Mutating a nanobody against a recombinase-like domain

The nanobody covers a mostly helical surface, hydrophobic beside an acidic patch, on a recombinase-like domain-containing protein from Alphaproteobacteria. All structures and effects on binding described here come from computation, and none from experiment.

Target: MKKPFIPYNETHQTRCREPDPYENLIGDALEAAFARGATTLGGILPVLVERDIPAPDGGAWSEASLAAELARLAA

Starting nanobody: EVQLVESGGGLVQTGDSLRLSCAASGSLDGVVWMAWFRQAPGKQRELVARVDARGIPKYADFAKVRFTISRDTAKQTVYLQMSSLRPEDTAVYYCAVLKVYEGYWGQGTQVTVSS

This is the structural model for those sequences.
Amino acid sequence: MKKPFIPYNETHQTRCREPDPYENLIGDALEAAFARGATTLGGILPVLVERDIPAPDGGAWSEASLAAELARLAA
Amino acid sequence: EVQLVESGGGLVQTGDSLRLSCAASGSLDGVVWMAWFRQAPGKQRELVARVDARGIPKYADFAKVRFTISRDTAKQTVYLQMSSLRPEDTAVYYCAVLKVYEGYWGQGTQVTVSS
Repeated sequence: MKKPFIPYNETHQTRCREPDPYENLIGDALEAAFARGATTLGGILPVLVERDIPAPDGGAWSEASLAAELARLAA
Repeated sequence: EVQLVESGGGLVQTGDSLRLSCAASGSLDGVVWMAWFRQAPGKQRELVARVDARGIPKYADFAKVRFTISRDTAKQTVYLQMSSLRPEDTAVYYCAVLKVYEGYWGQGTQVTVSS
């Protein structure tokens, strides 16, 4: 029996909002893109693909869907 | 367009502290995060710390204990407080801002830590 379980939401009373795992994956990819000097949507998008991070709807990334996700994170 | 101006770098001794500042001009509407990266000679640029739109920080492993990122939203300024500096912290430190459509870099400030 396999139970890949992330106890993140079950272990603490949160005084500050903790990032969800998807936001952490996106953030790590953005950091990696910046480290290489890739700071435009077109430059960031291949880094997400390299890291096998799906778009929020589970499909492929586009510049439009990346911009939408960044706008969500900026909110 | 955003312009970033770093300050506070310099030559210090092992064990010293420094505080870096990065002042942003222009609109920060749509900011996803502000960050400090560093690049030592012959190495790839690497994250030191970032702080997101909600004020939540994230640190590289080497920075978690000795460095603190903070920001002053009213002044559009992000800070990096560095303590217990070591020779391996010698690098150019860059401020970065990610907005929805594009990221921006400052020109960098040199930090040199002598033994």

Numbering is sequential along each chain, with no antibody scheme. Mutations are always in the nanobody, and the residues it touches are the target's. Each design is made from, and compared with, the best design so far.

Design 1. In CDR1, Trp33 packs against the target's Leu30 and Phe34, while Gly55 in CDR2 has no steady partner. What do W33M and G55T do? Prediction: This design is expected to be a stronger binder, and both mutations carry forward. Met33 keeps the hydrophobic contacts and Thr55 reaches the target's Pro19. Either could explain the gain.

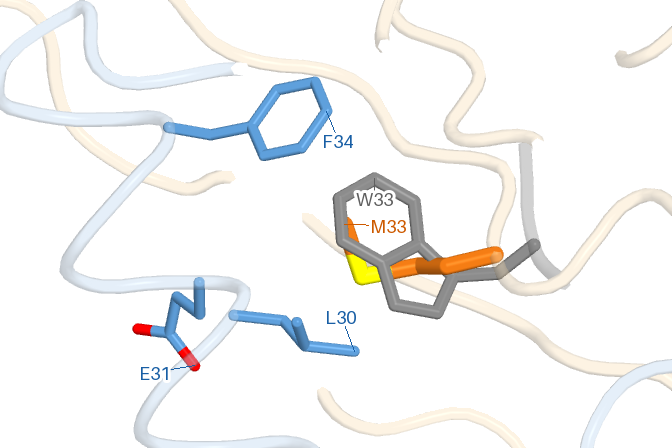
W33M beside the target's Leu30, Glu31 and Phe34, with the old side chain gray, the new one orange and target residues blue. Throughout, dashed lines are the polar contacts of just the one model drawn; the description keeps to bonds found in a majority of the models.

Design 2. In CDR3, Val100 rests on the target's Ala67, Leu70 and Ala71, and Gly103 makes a backbone hydrogen bond with Thr39. How do V100Y and G103Y fare? Prediction: The pair is predicted to destabilize the complex greatly, and no reliable pose emerges. The rings may be too bulky for these sites.

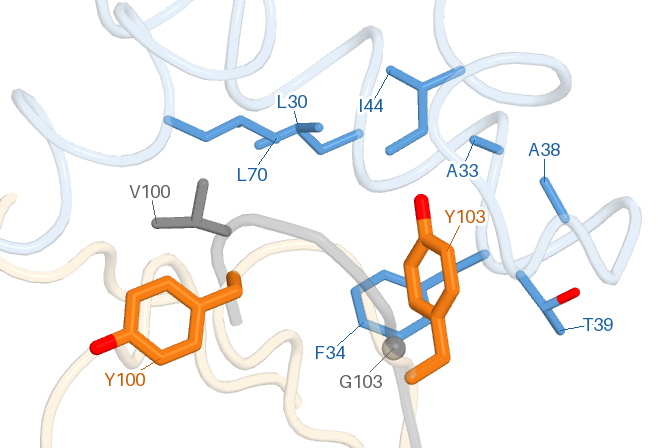
G103Y and V100Y near the target's Phe34, Thr39 and Leu70.

Design 3. Tyr101 in CDR3 lies against the target's Leu41 and Ala67. What follows from Y101N? Prediction: The mutation is predicted to be harmful. Asn101 only grazes those residues, so a small polar side chain probably cannot replace the ring's packing.

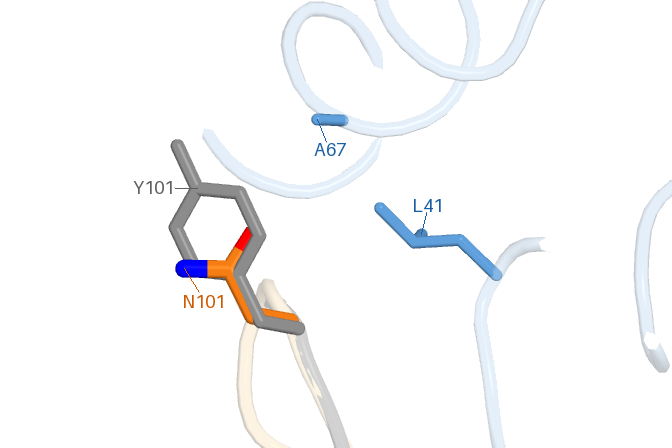
Y101N with the target's Leu41 and Ala67.

Design 4. Lys58 (CDR2) forms salt bridges with the target's Asp28 and Glu31, and Leu98 (CDR3) packs against Leu30, Phe34 and Ile44. The nanobody's Val31 and Val97 hardly reach the target. What about V31E, K58I, V97L and L98F? Prediction: A weaker binder is expected. Phe98 adds contacts with Thr39 and Leu70, but Ile58 cannot form salt bridges, a loss that may outweigh the extra packing.

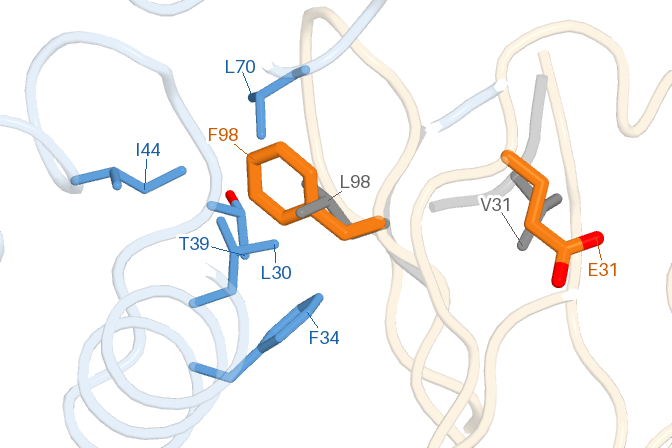
L98F and V31E, with the target's Leu30, Phe34, Thr39, Ile44 and Leu70.

Design 5. Lys58 pairs with the target's acidic patch and Gly103 bonds to Thr39, while the nanobody's Gly30 and Val97 make only glancing contact. What is the effect of G30I, K58G, V97R and G103S? Prediction: The set is predicted to be very harmful, leaving no dependable pose. Removing the lysine's charge or crowding position 103 could contribute.

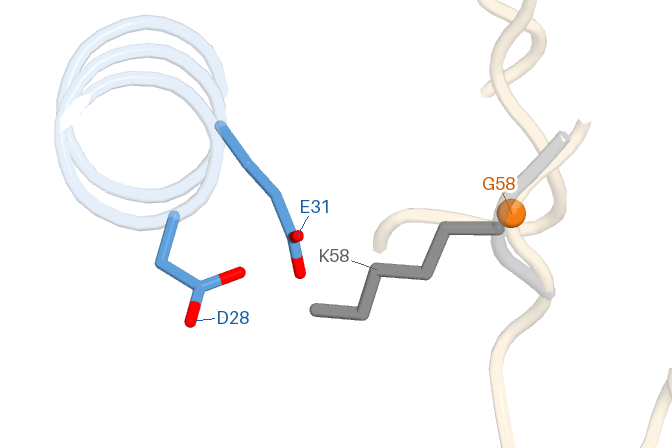
K58G laid onto the earlier design's pose, near the target's Asp28 and Glu31.

Design 6. Ala53 in CDR2 now has no steady target contact. What does A53Y do? Prediction: It is predicted to stabilize the complex, and this becomes the best design so far. Tyr53 packs against the target's Glu23 and Leu73 and hydrogen bonds to the backbone of Glu23 and Gly27. The nanobody's Arg50 also gains a bond to Gly27. Tyrosine seems to fill unused space while offering a polar tip.

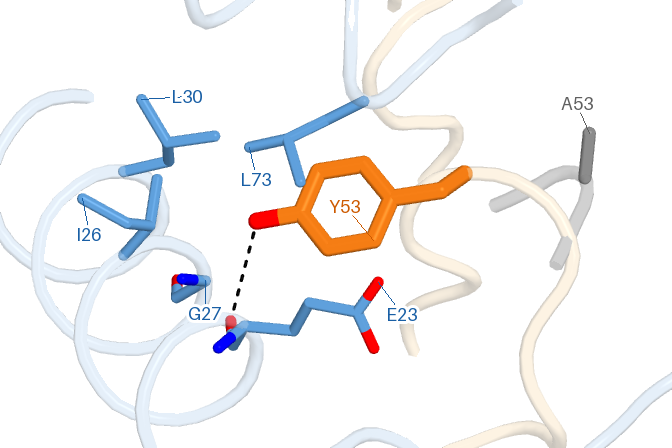
A53Y among the target's Glu23, Ile26, Gly27, Leu30 and Leu73.

Design 7. Asp52 in CDR2 grazes the target's Gly27, and Tyr101 covers Leu41 and Ala67. How do D52N and Y101F compare? Prediction: This design is expected to be a much weaker binder. Phe101 keeps its partners, but the pose shifts and Tyr53 loses the target's Glu23. The contacts do not explain why such small changes move the nanobody.

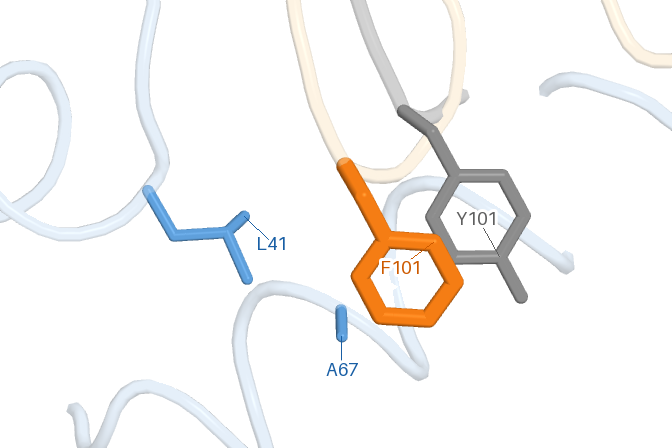
Y101F with the target's Leu41 and Ala67.

Design 8. In CDR2, Arg54 bonds to the backbone of the target's Arg17 and Ala75, and Thr55 packs against Arg17 and Pro19. Val97 brushes Phe34, and Tyr101 covers Leu41 and Ala67. What happens with R54Q, T55S, V97A and Y101R? Prediction: Together they are predicted to destabilize the complex severely. The pose moves, Gln54 and Ser55 lack steady contacts, and Arg101 scarcely touches the target. Losing hold in both CDRs is a likely cause.

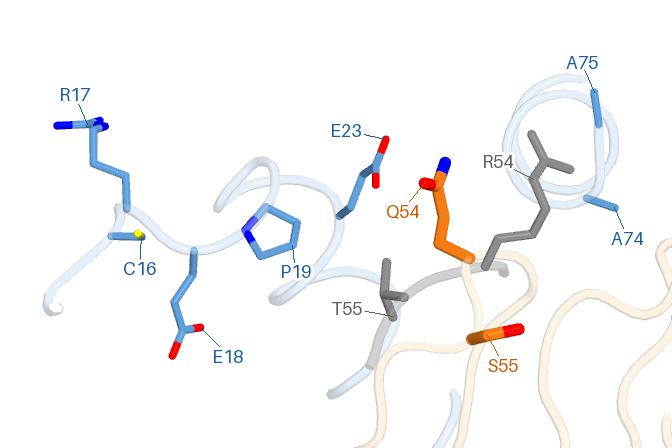
R54Q and T55S near the target's Arg17, Pro19 and Ala75.

Design 9. Asp29 in CDR1 has no steady partner. Does D29S matter? Prediction: It is predicted to be harmless, with no clear gain, and is not kept. Ser29 also stays out of contact, which probably explains the tolerance.

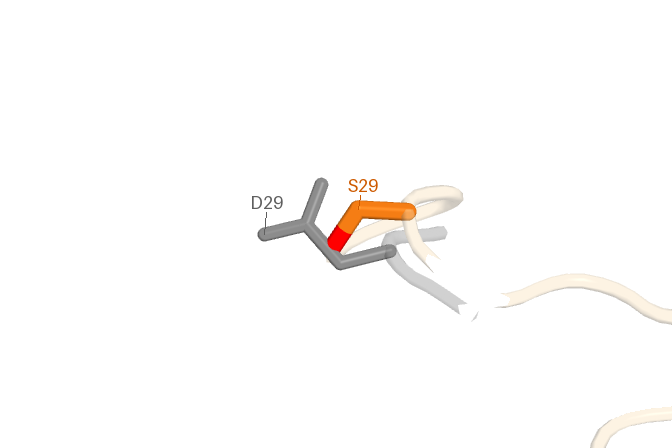
D29S, with no target residue close enough to draw.

Design 10. Arg50 (CDR2) bonds to the target's Gly27 and forms salt bridges with Asp28 and Glu31, while Lys58 pairs with Asp28. Val97 brushes Phe34, and Tyr101 covers Leu41 and Ala67. What do R50K, K58P, V97T and Y101G do? Prediction: A far weaker binder is expected, with no trustworthy pose. Lysine preserves the charge at 50, but losing the charge at 58 and the ring at 101 may be too much.

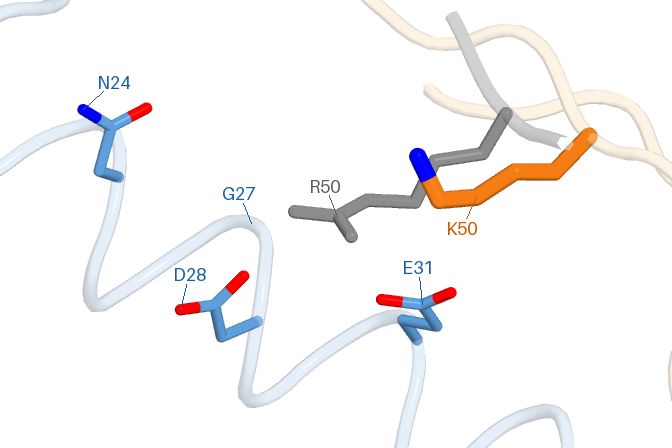
R50K near the target's Asn24, Gly27, Asp28 and Glu31.

Design 11. Tyr53 bonds to the target's Glu23 and Gly27, and Leu98 sits against Leu30, Phe34 and Ile44. The nanobody's Gly30 and Tyr104 are marginal contacts. How do G30R, Y53R, L98D and Y104N fare? Prediction: The combination is predicted to be highly harmful. Arg53 loses the hydrogen bonds, and Asp98 keeps only Phe34. A carboxylate probably suits this hydrophobic patch poorly.

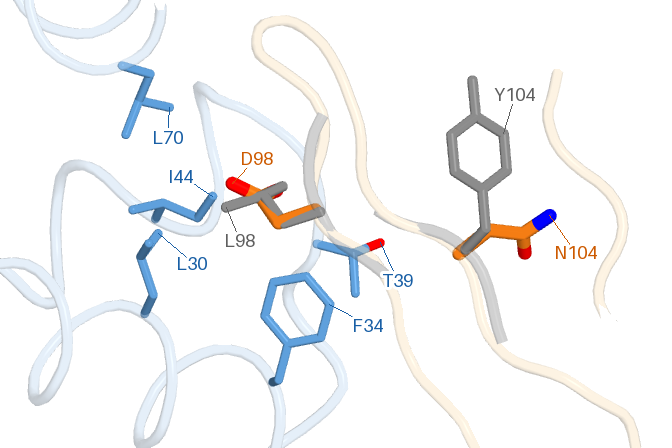
L98D and Y104N near the target's Leu30, Phe34 and Ile44.

Design 12. Gly103 holds the target's Thr39 backbone to backbone. What does G103S do alone? Prediction: It is predicted to destabilize the complex sharply. Ser103 packs against Phe34 and Thr39 and hydrogen bonds to Thr39, but the pose shifts and the nanobody's Arg50 loses its hold on Gly27. Even a small side chain seems to disturb the fit, which may also bear on designs 2 and 5.

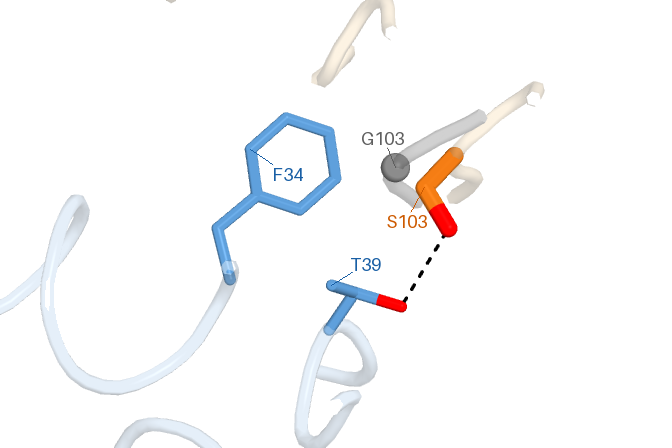
G103S with the target's Phe34 and Thr39.

Design 13. Ile56 in CDR2 packs along the target's Cys16, Arg17 and Glu18, with a backbone bond to Arg17. The nanobody's Met34 has no steady partner, Asp52 grazes Gly27, and Glu102 grazes Thr39. What about M34S, D52N, I56E and E102R? Prediction: The set is predicted to be helpful, and all of it carries forward. Glu56 keeps the backbone bond despite nearing the like-charged Glu18, and Thr55 gains contact with Glu18. The contacts offer no clear explanation, though less negative charge at 52 and 102 may suit an acidic target. D52N is evidently tolerated here, which casts suspicion on Y101F in design 7.

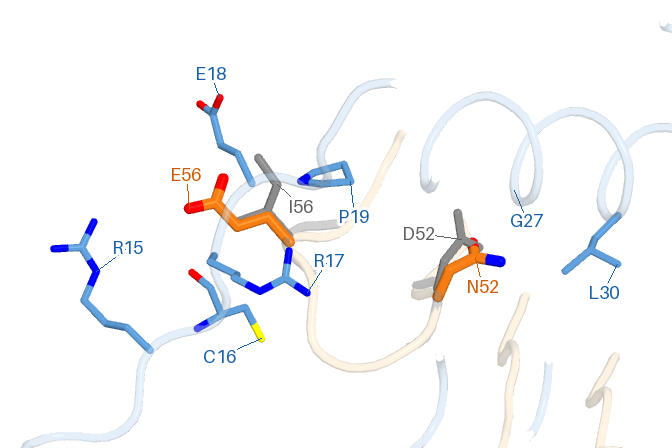
I56E and D52N near the target's Cys16, Arg17, Glu18 and Gly27.

Design 14. Arg50 pairs with the target's Asp28 and Glu31, and Tyr53 bonds to Glu23 and Gly27. The nanobody's Gly30 and Asn52 touch only lightly. What follows from G30T, R50N, N52G and Y53F? Prediction: This design is expected to be a much weaker binder. Asn50 hydrogen bonds to Glu31 but has no charge, and Phe53 packs broadly without hydrogen bonding. Arg54 takes over the salt bridges, apparently without making up for these losses.

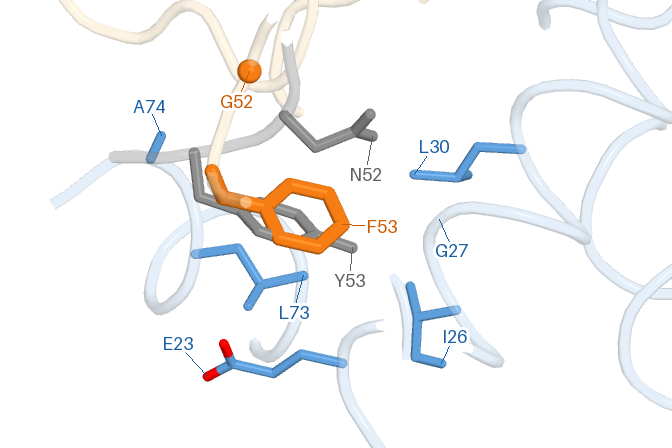
Y53F and N52G near the target's Glu23, Ile26, Gly27, Leu30 and Leu73.

Design 15. Arg50 meets the target's acidic patch, Thr55 its Arg17 to Pro19 loop, Leu98 its Phe34 patch, and Tyr101 its Leu41 and Ala67. What do R50F, T55S, L98Y and Y101F do? Prediction: They are predicted to be very harmful, and no convincing pose is found. Replacing a cation with a nonpolar ring beside carboxylates is one plausible cause.

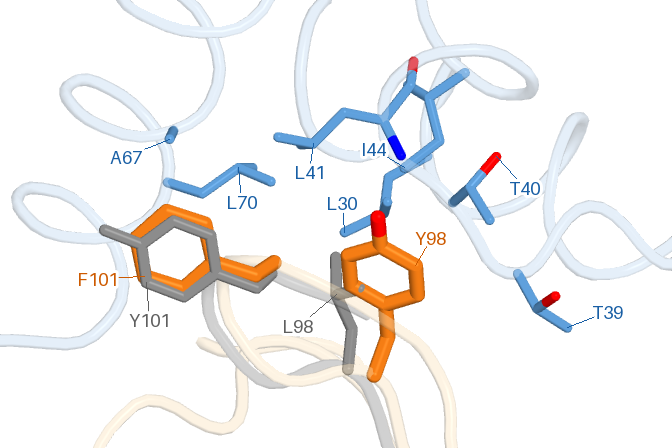
L98Y and Y101F near the target's Leu30, Leu41, Ile44 and Ala67.

Design 16. Glu56 packs against the target's Cys16 and Arg17 and bonds to the Arg17 backbone. What does the reversal E56I do? Prediction: It is predicted to be harmless but no improvement, so Glu56 stays. Ile56 makes the same backbone bond, suggesting that the gain in design 13 comes from its other mutations.

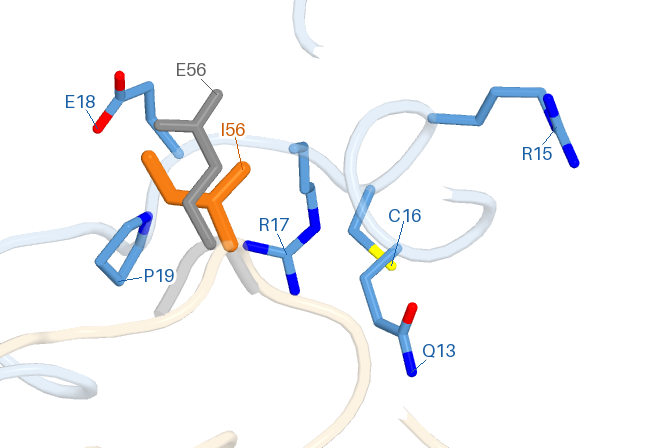
E56I beside the target's Cys16, Arg17 and Glu18.

Design 17. Tyr53 bonds to the target's Glu23 and Gly27, Thr55 lies along Arg17 to Pro19, and Tyr101 covers Leu41 and Ala67. The nanobody's Gly30 grazes Ala74. How do G30N, Y53S, T55G and Y101F fare? Prediction: A far weaker binder is expected. Ser53 bonds to Leu73 instead, Gly55 loses contact, and Phe101 keeps only Ala67. The smaller side chains probably loosen CDR2's grip.

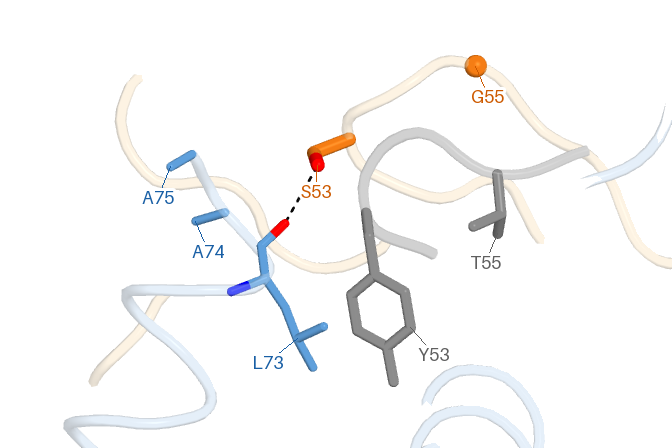
Y53S and T55G near the target's Leu73, Ala74 and Ala75, with the old binder laid onto the new pose.

Design 18. Tyr53 bonds to the backbone of the target's Glu23 and Gly27, and Glu56 to that of Arg17. What is the effect of Y53W and E56G? Prediction: The pair is predicted to destabilize the complex. Trp53 packs against Glu23, Ile26, Leu30 and Leu73, but both positions lose their hydrogen bonds, which extra bulk apparently cannot replace.

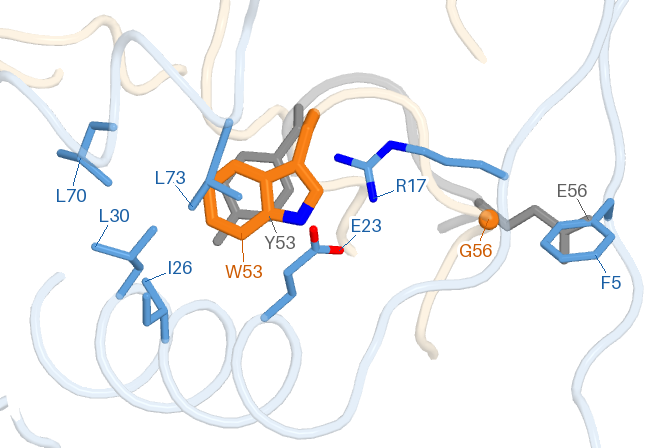
Y53W and E56G near the target's Arg17, Glu23, Ile26, Leu30 and Leu73.

Design 13 is the best overall, carrying W33M, M34S, D52N, A53Y, G55T, I56E and E102R. It is expected to be a far stronger binder than the starting nanobody, and its modelled interface is confident.

Final nanobody: EVQLVESGGGLVQTGDSLRLSCAASGSLDGVVMSAWFRQAPGKQRELVARVNYRTEPKYADFAKVRFTISRDTAKQTVYLQMSSLRPEDTAVYYCAVLKVYRGYWGQGTQVTVSS

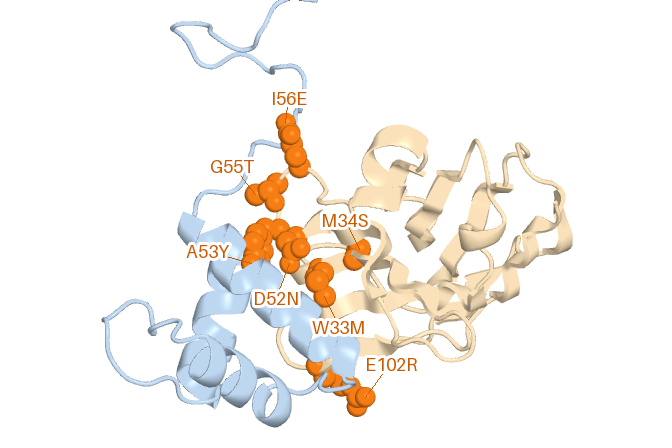
The whole final complex, with the target pale blue, the binder pale orange and side chains that differ from the start as orange spheres.

The predictions favor hydrophobic side chains over the target's Leu30 and Phe34, supplied by the nanobody's Met33 and Leu98 with framework Phe37 and Trp105. They favor positive charges at 50 and 58, facing the target's Asp28 and Glu31. Single mutations give the firmest support to tyrosine at 53 for packing and hydrogen bonding, tyrosine at 101 over the target's Leu41 and Ala67, and glycine at 103 beside Thr39. Thr55 and either glutamate or isoleucine at 56 hold the target's loop around Arg17.

The predictions argue against a side chain at 103 and a small polar residue at 101. Less certainly, because these changes come in groups, they disfavor removing the charges at 50 and 58, placing an acid at 98, or trading hydrogen bonds and salt bridges for more packing.